Side-chain substitutions in an antibody Fv directed at an ArsR family regulator

A surface that mixes hydrocarbon with charged and polar groups poses a chemical problem for a binder, which must exclude water from the former without leaving the latter buried and unpaired. The site examined here, on a bacterial transcriptional regulator of the ArsR family, was such a surface, formed by helices together with a short strand and adjoining loops. All structures and binding effects described here were computed, and none was measured.

Target sequence: MDAAEAIAEKADIAADFMSGLANVHRLRILCELAQGERSVTAIIEATGIAQTSVSQHLAKLKKEGIVDFRREHRTLHYFIADPAVVDIMAILYTKFCKA

Starting Fv sequences: VH: DVQLQESGPSLVKPSQTLSLTCSVTGDPVLVVYISWIRKFPGNRLEYMGFVFLSRFKYYNPSLKSRISITRDTSKNQYYLDLNSVTTEDTATYYCANLLNDYWGQGTLVTVSA VL: DIVLTQSPATLSVTPGNSVSLSCRASQSVDYTLHWYQQKSHESPRLLIKYAFILASGIPSRFSGSGSGTDFTLSINSVETEDFGMYFCQQSEQFQTTFGGGTKLEIK

Structure prediction before any mutation:
């Protein structure tokens, strides 16, 4: 079985992953995380997105494996967990951020 | 288009810091994501780490206490610093943008007394 | 770390014959497995990305297949310019790893 057939069998998983990225607020959160690990409070302050909305977006991103966190005492520090996401963000910078 | 070129000393003494520069010419937007890779004698390749933009970094755990990868956006340069080298750090060092398949030509660094 | 084991270590072939190179991963990397060629005194060059996608400018005699843990690079009708080292690379994790390489040499 060739690789093209195997990728087609993963299309629903790929669509779910892409849906995690397809949101303005989640992209802004990811842009902030591309600058380093951040607490939820730091994300709120940097993005201006309401606290409950940030928490929901982080949960969505974590469900798809796009972000994860490490616990330090009572604080969660979120970070980008998937190398494919860094690649995608690099492509987006090339396409949109120089024009 | 983009060109990458490594520069730095070809000979470093044990216990010193190996410092290399990756110079970027061409469109800098294409080079926001730079990795360092080294090839040991015997053709074994080792991924050392990356910097994305300026602050998102990853370092190979085997090197984490000794390695630093940084960027100077005003000069379009990336830097590799590897502290406390031994003869086992003798290798050809490459900077690369793996996403777009841009590689420097490589620079051989020999660690010898 | 994800260990990539390439076999054979050396492959001797007469130009015109076809060959296959193997890369086995110690755990699944799905399709995030890439193939590079490195000739003497040159930098690596990407041949195949994501298991099966031919990189720009690479001749169609090169092809890739596999997923998960077992991957193959095929060269149909080897030409003299194809001799050199071949490496697989996974990027499923931030700790990118390379295989030990296969040397393709003239028989």
């Amino acid at each position: 079985m060739d690789a093209a057939e195997a990728i087609a069998e993963k299309a629903d998983i790929a669509a779910d992953f892409m849906s995690g990225l397809a949101n303005v607020h989640r992209l802004r959160i990811l842009c902030e995380l591309a600058q380093g690990e951040r607490s939820v409070t730091a994300i709120i302050e940097a993005t201006g997105i309401a606290q409950t909305s940030v928490s929901q977006h982080l949960a969505k991103l974590k469900k798809e494996g796009i972000v994860d966190f490490r616990r330090e005492h009572r604080t969660l520090h979120y970070f980008i967990a998937d190398p494919a996401v860094v690649d995608i963000m690099a492509i987006l910078y090339t396409k949109f951020c120089k024009a | 288009d983009v060109q990458l070129q490594e520069s730095g000393p070809s000979l470093v003494k044990p216990s010193q810091t190996l410092s290399l520069t990756c110079s970027v010419t061409g469109d800098p937007v294409l080079v926001v994501y730079i990795s360092w890779i080294r090839k040991f004698p015997g053709n074994r390749l080792e991924y050392m780490g990356f910097v994305f933009l300026s602050r998102f970094k990853y370092y190979n755990p085997s090197l984490k206490s000794r390695i630093s990868i940084t960027r100077d956006t005003s000069k379009n340069q990336y830097y590799l610093d590897l502290n406390s080298v031994t003869t086992e750090d003798t290798a050809t060092y490459y900077c690369a943008n793996l996403l777009n398949d841009y590689w420097g030509q490589g620079t051989l660094v020999t660690v010898s007394a | 770390d994800i260990v990539l084991t390439q076999s054979p270590a050396t492959l001797s072939v007469t130009p015109g014959n076809s060959v296959s190179l193997s890369c086995r991963a110690s755990q699944s990397v799905d399709y995030t497995l890439h193939w590079y060629q490195q000739k003497s005194h040159e930098s690596p060059r990407l041949l195949i990305k994501y298991a099966f996608i031919l990189a720009s400018g690479i001749p169609s005699r090169f092809s890739g297949s596999g997923s998960g843990t077992d991957f193959t690079l095929s060269i149909n009708s080897v030409e003299t310019e194809d001799f050199g080292m071949y490496f697989c690379q996974q990027s499923e994790q931030f700790q990118t790893t390379f295989g030990g390489g296969t040397k393709l040499e003239i028989k």

Binder residues carry the prefix H: or L: for the heavy or light chain and are numbered sequentially along each chain, not by an antibody convention. Residues without a prefix belong to the target. Each candidate was made from, and compared with, the best design up to that point, termed the reference.

In the starting model, the heavy-chain loop CDR-H2 lay against A34, Q35, I80, V86, M89, A90 and Y93. H:Y33 covered V86 and D87, H:L99 met D87 and I91, and L:F94 rested on V86 and the stretch from I80 to P83.

In the first candidate, R to G at position 55 of the heavy chain reduced predicted binding. H:R55, in CDR-H2, had packed against Q35 while lying near the like charge of R38. Glycine removed both the packing and the possible repulsion, but no reliable binding mode was obtained, so their contributions could not be separated. The starting design remained the reference.

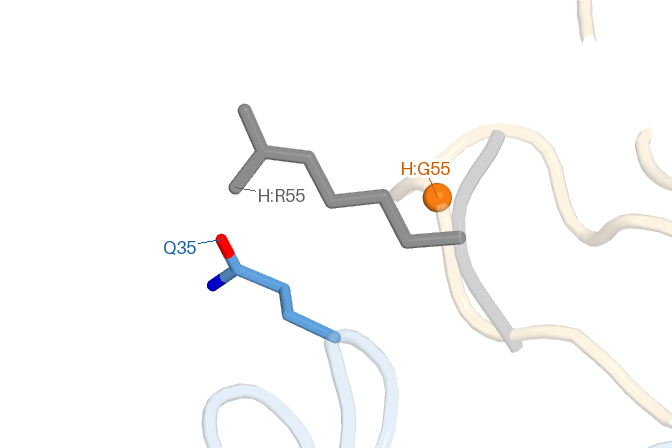
R to G at position H:55 beside target Q35, with the old side chain in gray, the new one in orange and target residues in blue. In every panel, a dashed line is a polar contact in that particular model; the text follows the consensus of the predictions, so the two can differ.

The next candidate combined F to W at position H:56 with L to V at position H:99, and the predicted consequence for complex formation was a loss. H:F56 had covered A34, I80 and V86, and H:L99, in CDR-H3, had reached D87 and I91. Tryptophan adds bulk and valine shortens reach, but the complex could not be modelled with confidence and neither mutation could be singled out. Both were discarded.

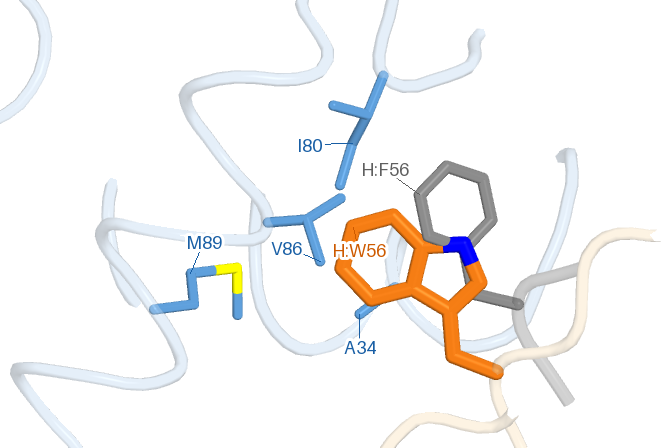
F to W at position H:56, with target A34, I80, V86 and M89.

The verdict on S to K at position L:91 together with E to K at position L:92 was improved binding in the model. Both original CDR-L3 residues had only grazed P83. L:K91 formed a salt bridge with D87, whereas L:K92 stayed marginal. The ion pair was the most evident explanation, although replacing an acid with a base near the acidic D82 and D87 may also have helped. This candidate became the reference.

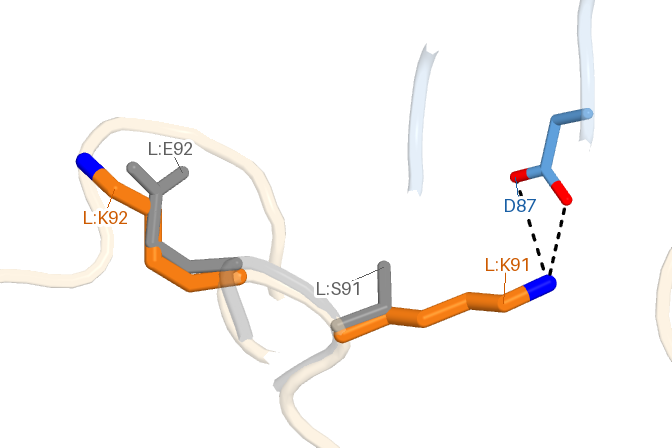
S to K at position L:91 and E to K at position L:92, with target D87.

In this reference, S to M at position H:54 did not appreciably alter predicted binding. Neither serine nor methionine made a persistent contact from this CDR-H2 position, so the added hydrocarbon apparently had nothing to cover. The reference was retained.

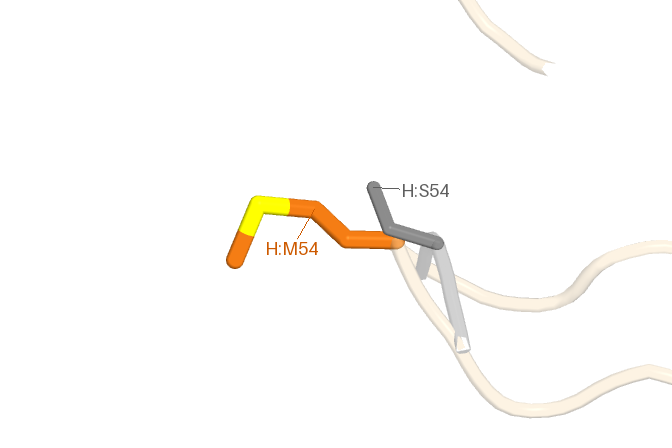
S to M at position H:54, with no target residue near enough to be drawn.

Y to L at position H:33, R to G at position H:55, F to M at position H:56 and T to L at position L:96 together produced a predicted gain. H:L33, in CDR-H1, kept the tyrosine's contact with V86 but gave up its packing and hydrogen bond with D87. H:G55 merely brushed A34 and Q35. H:M56 covered A34, I80 and V86, as phenylalanine had, and added a backbone-to-backbone hydrogen bond with A34. Position L:96 made no lasting contact before or after.

The surrounding contacts also shifted. H:S54 hydrogen-bonded to the A34 backbone, H:V32 met A90 and H:F50 met V86, while H:V29 left Y93, H:L30 left T94 and H:L99 left I91. A small residue followed by a flexible one may have let CDR-H2 settle closer to the target backbone. No single mutation could be credited, and glycine at H:55 had been unfavorable when introduced alone. All four were carried forward in the new reference.

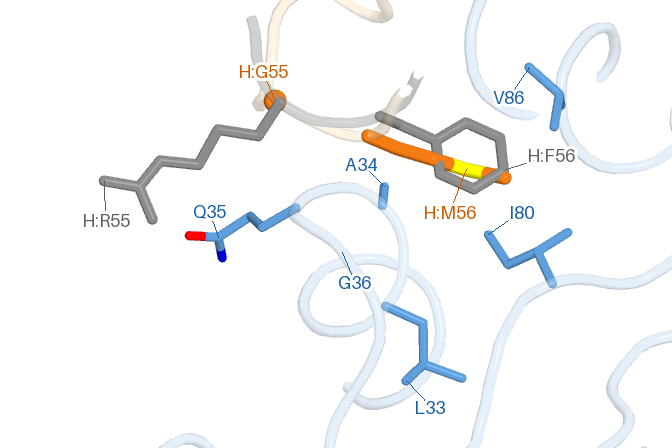
F to M at position H:56 and R to G at position H:55, with target L33, A34, Q35, G36, I80 and V86.

On this background, the computed verdict on S to M at position H:54 was improved binding. Methionine exchanged the serine's hydrogen bond to the A34 backbone for packing against C31 and A34. The same mutation had earlier been neutral, when the position was out of contact, which suggested that the apolar side chain became useful only once the loop lay against the target. The candidate became the reference.

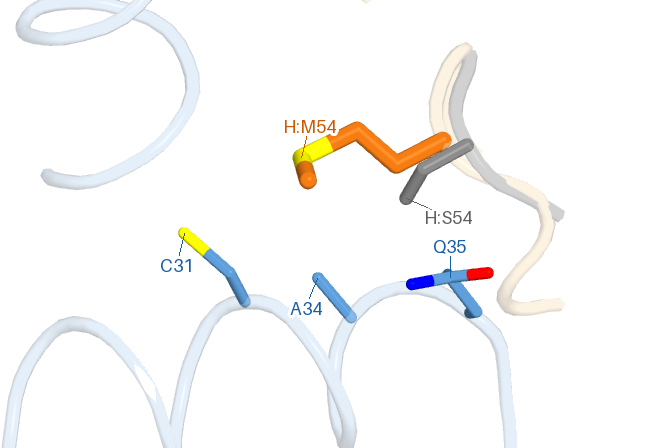
S to M at position H:54, with target C31, A34 and Q35.

In the resulting binder, M to Y at position H:56 lowered predicted binding. Tyrosine preserved the backbone hydrogen bond and packing with A34 and gained a hydrogen bond to the I80 backbone, but it no longer packed on I80 or V86. The new polar contact apparently did not repay the lost hydrophobic coverage, and methionine was kept.

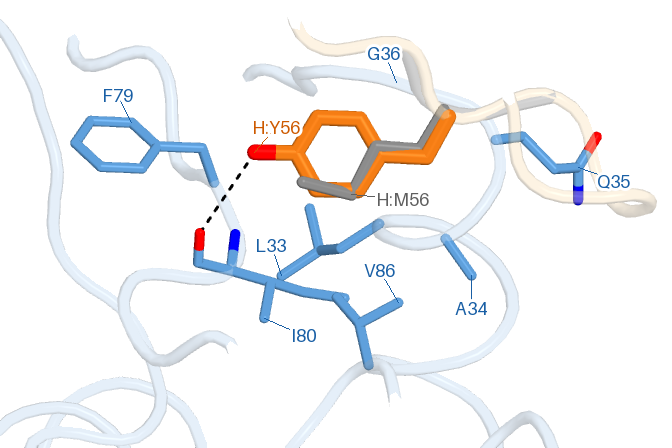
M to Y at position H:56, with nearby target residues including A34, F79, I80 and V86.

For G to S at position H:55 combined with L to W at position H:99, the predicted consequence was a large loss. Serine hydrogen-bonded to the Q35 backbone, where glycine had made only slight contact, and tryptophan extended the leucine's contact with D87 to A90 and I91. H:M54, however, lost its packing on C31 and A34. Either larger residue could have displaced the loop, and the added contacts evidently did not compensate. Neither mutation was kept.

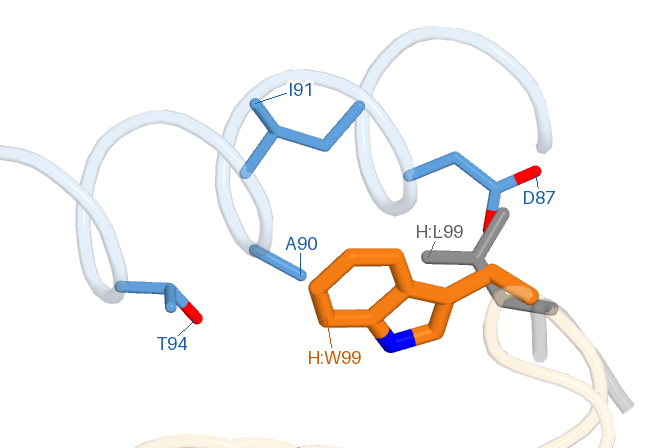
L to W at position H:99, with target D87, A90, I91 and T94.

The verdict on V to S at position H:29 with F to M at position H:52 was stronger predicted binding. H:V29, in CDR-H1, had packed on T94, which serine scarcely reached. H:F52 had spanned A34, V86, M89 and A90, whereas methionine retained only V86, and H:M54 also lost C31. The contacts therefore did not explain the improvement. Both mutations passed into the new reference.

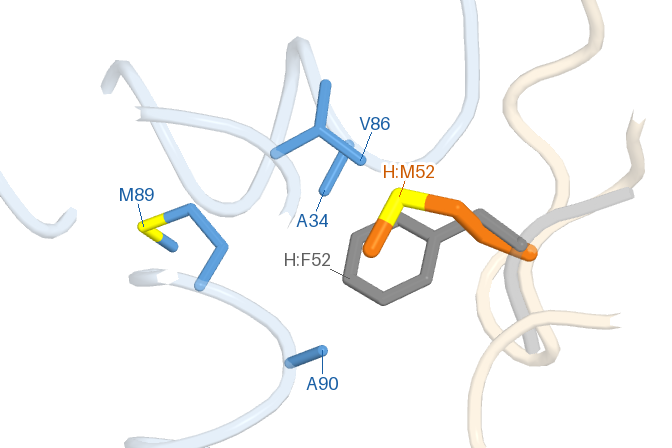
F to M at position H:52, with target A34, V86, M89 and A90.

In that reference, M to S at position H:56 weakened predicted binding. The backbone hydrogen bond and packing with A34 survived, and H:M52 gained contact with A34, but serine was too short to cover I80 and V86. As with tyrosine, the result suggested that the backbone bond needed to be accompanied by apolar contact with these residues. The reference was unchanged.

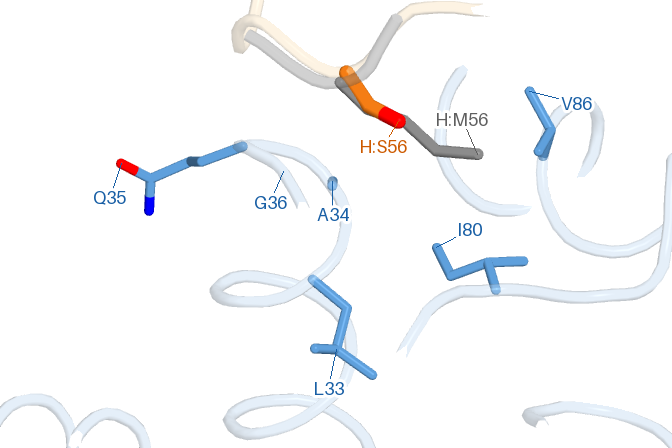
M to S at position H:56, with nearby target residues including A34, I80 and V86.

The following candidate carried M to W at position H:52, M to I at position H:56, L to Y at position H:99 and F to S at position L:94, and the computed outcome was a large loss. The replaced residues had together covered A34, I80 through P83, V86, D87 and I91, much of the interface. No dependable model of the complex emerged. Added bulk, branching at H:56 or removal of the broad L:F94 ring could each have contributed, and the set was rejected.

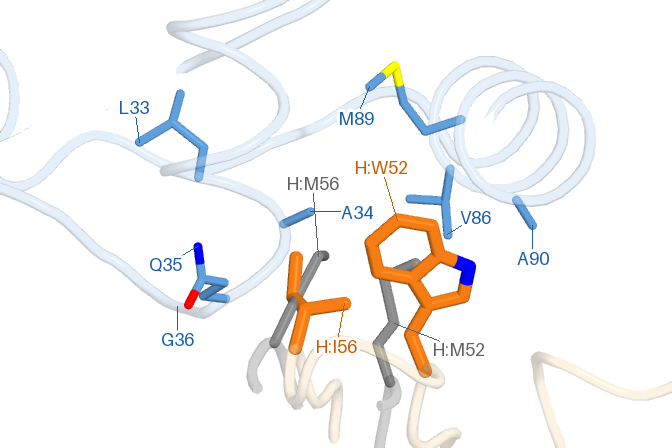
M to I at position H:56 and M to W at position H:52, with target residues including A34, V86, M89 and A90.

The verdict on L to F at position H:33 was essentially unchanged binding in the prediction. Phenylalanine kept the contact with V86 and added A90, and a salt bridge appeared between H:D27 and K98. These additions brought no clear advantage, suggesting that either apolar residue sufficed here. Leucine stayed in the reference.

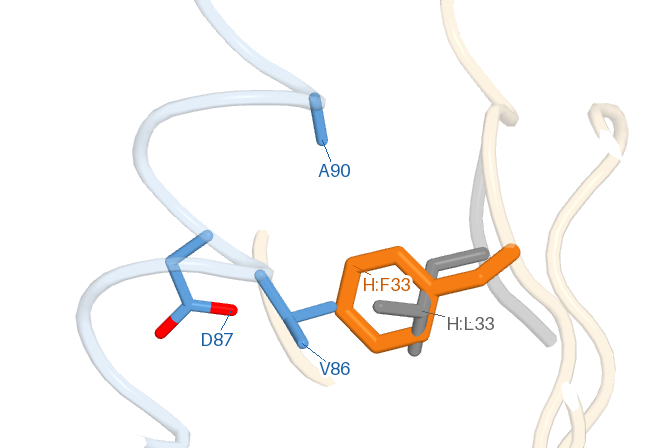
L to F at position H:33, with target V86, D87 and A90.

In the same reference, G to R at position H:55 and M to F at position H:56, which restored the starting residues, sharply reduced predicted binding. Arginine made only slight contact with A34. Phenylalanine covered A34, I80 and V86 but lacked the backbone hydrogen bond. H:M54 lost A34 and Y93, H:M52 moved from V86 to M89, and L:F52 picked up M1. The pattern suggested that CDR-H2 had been unseated, and the pair was discarded.

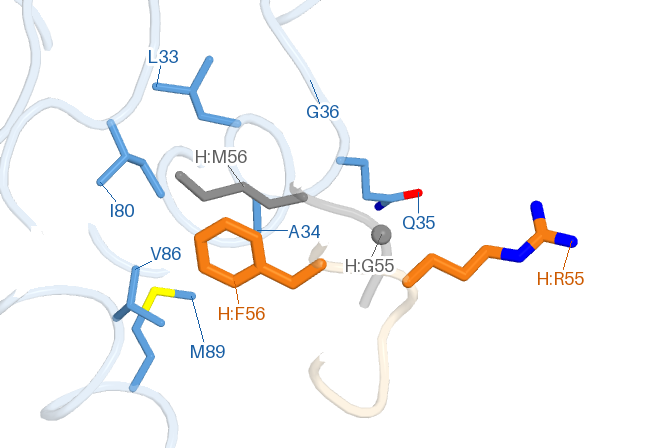
M to F at position H:56 and G to R at position H:55, with target residues including A34, Q35, I80, V86 and M89.

Another candidate combined L to Y at position H:33, F to A at position H:50, M to Y at position H:54 and G to K at position H:55, with a large predicted loss as the consequence. H:Y33 traded V86 for contact with A90 and a hydrogen bond to D87, and H:A50 no longer reached V86. H:Y54 kept Y93 but exchanged A34 for Q35, while H:K55, like glycine, only grazed A34 and Q35. H:L53 shifted from Y93 to A34, V86 and M89, and L:F94 lost I80. Disrupted packing around V86 was a plausible cause, but no mutation was isolated and none was retained.

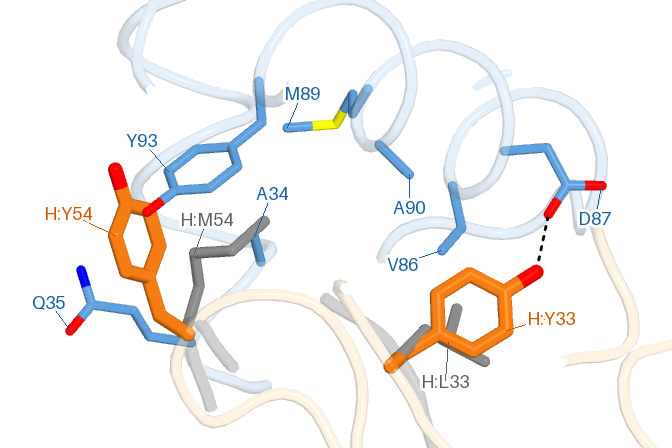
M to Y at position H:54 and L to Y at position H:33, with target residues including A34, Q35, V86, D87, A90 and Y93.

The computed verdict on G to L at position H:55 alone was greatly reduced binding. Leucine packed on Q35, but H:M52 lost V86 and H:M54 lost A34 and Y93. Glycine thus seemed to matter in this loop for what it allowed its neighbors to do, perhaps through its small size or backbone freedom. This agreed with the candidates carrying serine, arginine or lysine in its place, and glycine was kept.

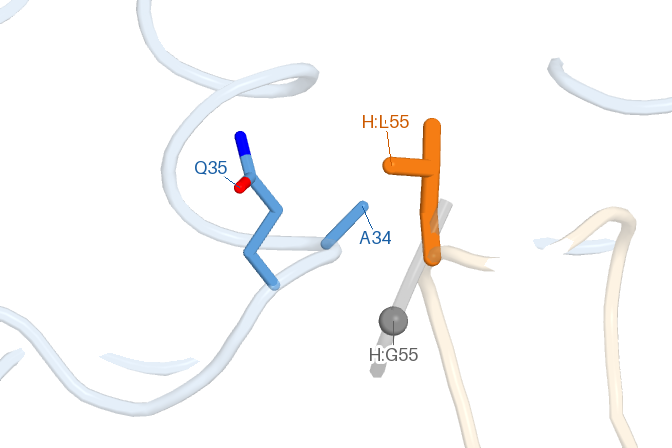
G to L at position H:55, with target A34 and Q35.

Introduced together, L to P at position H:99 and K to R at position L:91 diminished predicted binding. Proline lost I91 and made only glancing contact with D87. Arginine maintained the salt bridge with D87 but not the lysine's packing on P83, and H:F50 lost V86. Because the ion pair survived, poorer packing was the likelier cause, although it could not be assigned to either mutation. The reference was retained.

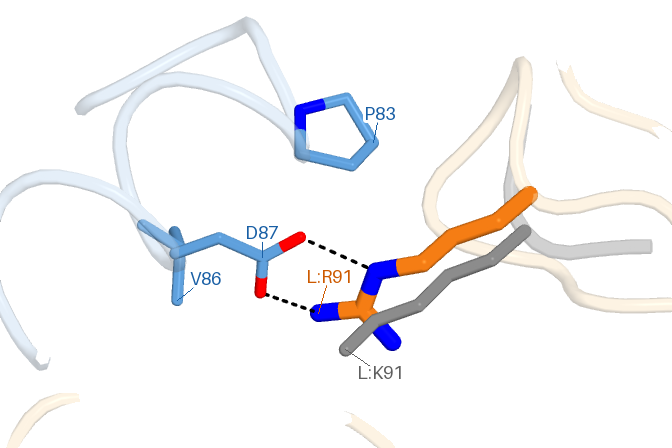
K to R at position L:91, with target P83, V86 and D87.

The best design overall was the reference established by the mutations at H:29 and H:52. It carried H:S29, H:L33, H:M52, H:M54, H:G55, H:M56, L:K91, L:K92 and L:L96. Its interface was modelled with confidence, and it was predicted to bind far better than the starting Fv.

Final Fv sequences: VH: DVQLQESGPSLVKPSQTLSLTCSVTGDPSLVVLISWIRKFPGNRLEYMGFVMLMGMKYYNPSLKSRISITRDTSKNQYYLDLNSVTTEDTATYYCANLLNDYWGQGTLVTVSA VL: DIVLTQSPATLSVTPGNSVSLSCRASQSVDYTLHWYQQKSHESPRLLIKYAFILASGIPSRFSGSGSGTDFTLSINSVETEDFGMYFCQQKKQFQLTFGGGTKLEIK

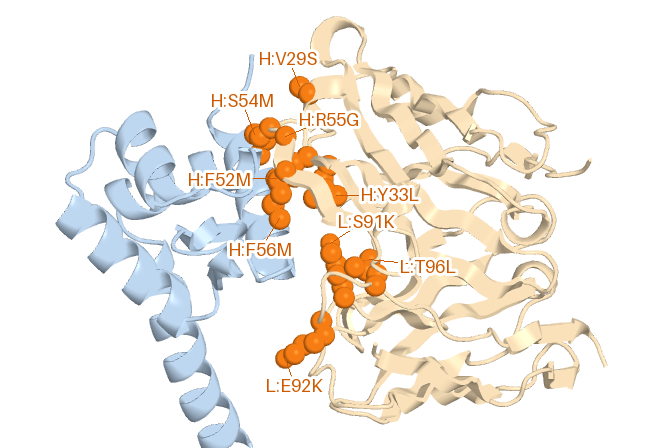
The final complex, with the target in pale blue, the binder in pale orange and side chains differing from the start as orange spheres.

Overall, the predictions favored apolar coverage of V86, supplied by H:L33, H:F50, H:M52, H:M56 and L:F94, whose ring also spanned I80 through P83. At H:56 they favored a flexible hydrophobic side chain that reached I80 and V86 while the backbone bonded to A34. Methionine at H:54 covered A34 and Y93 once the loop was seated, and aliphatic residues at H:32, H:53 and H:99 covered A90, Y93 and I91. The acid D87 was suited by a lysine at L:91 that also lay against P83.

The predictions disfavored a side chain at H:55 in the remodelled loop, serine or tyrosine at H:56, and hydrogen bonds gained at the expense of packing around V86. Every candidate that replaced H:L99 also fared worse, although that position was never changed alone.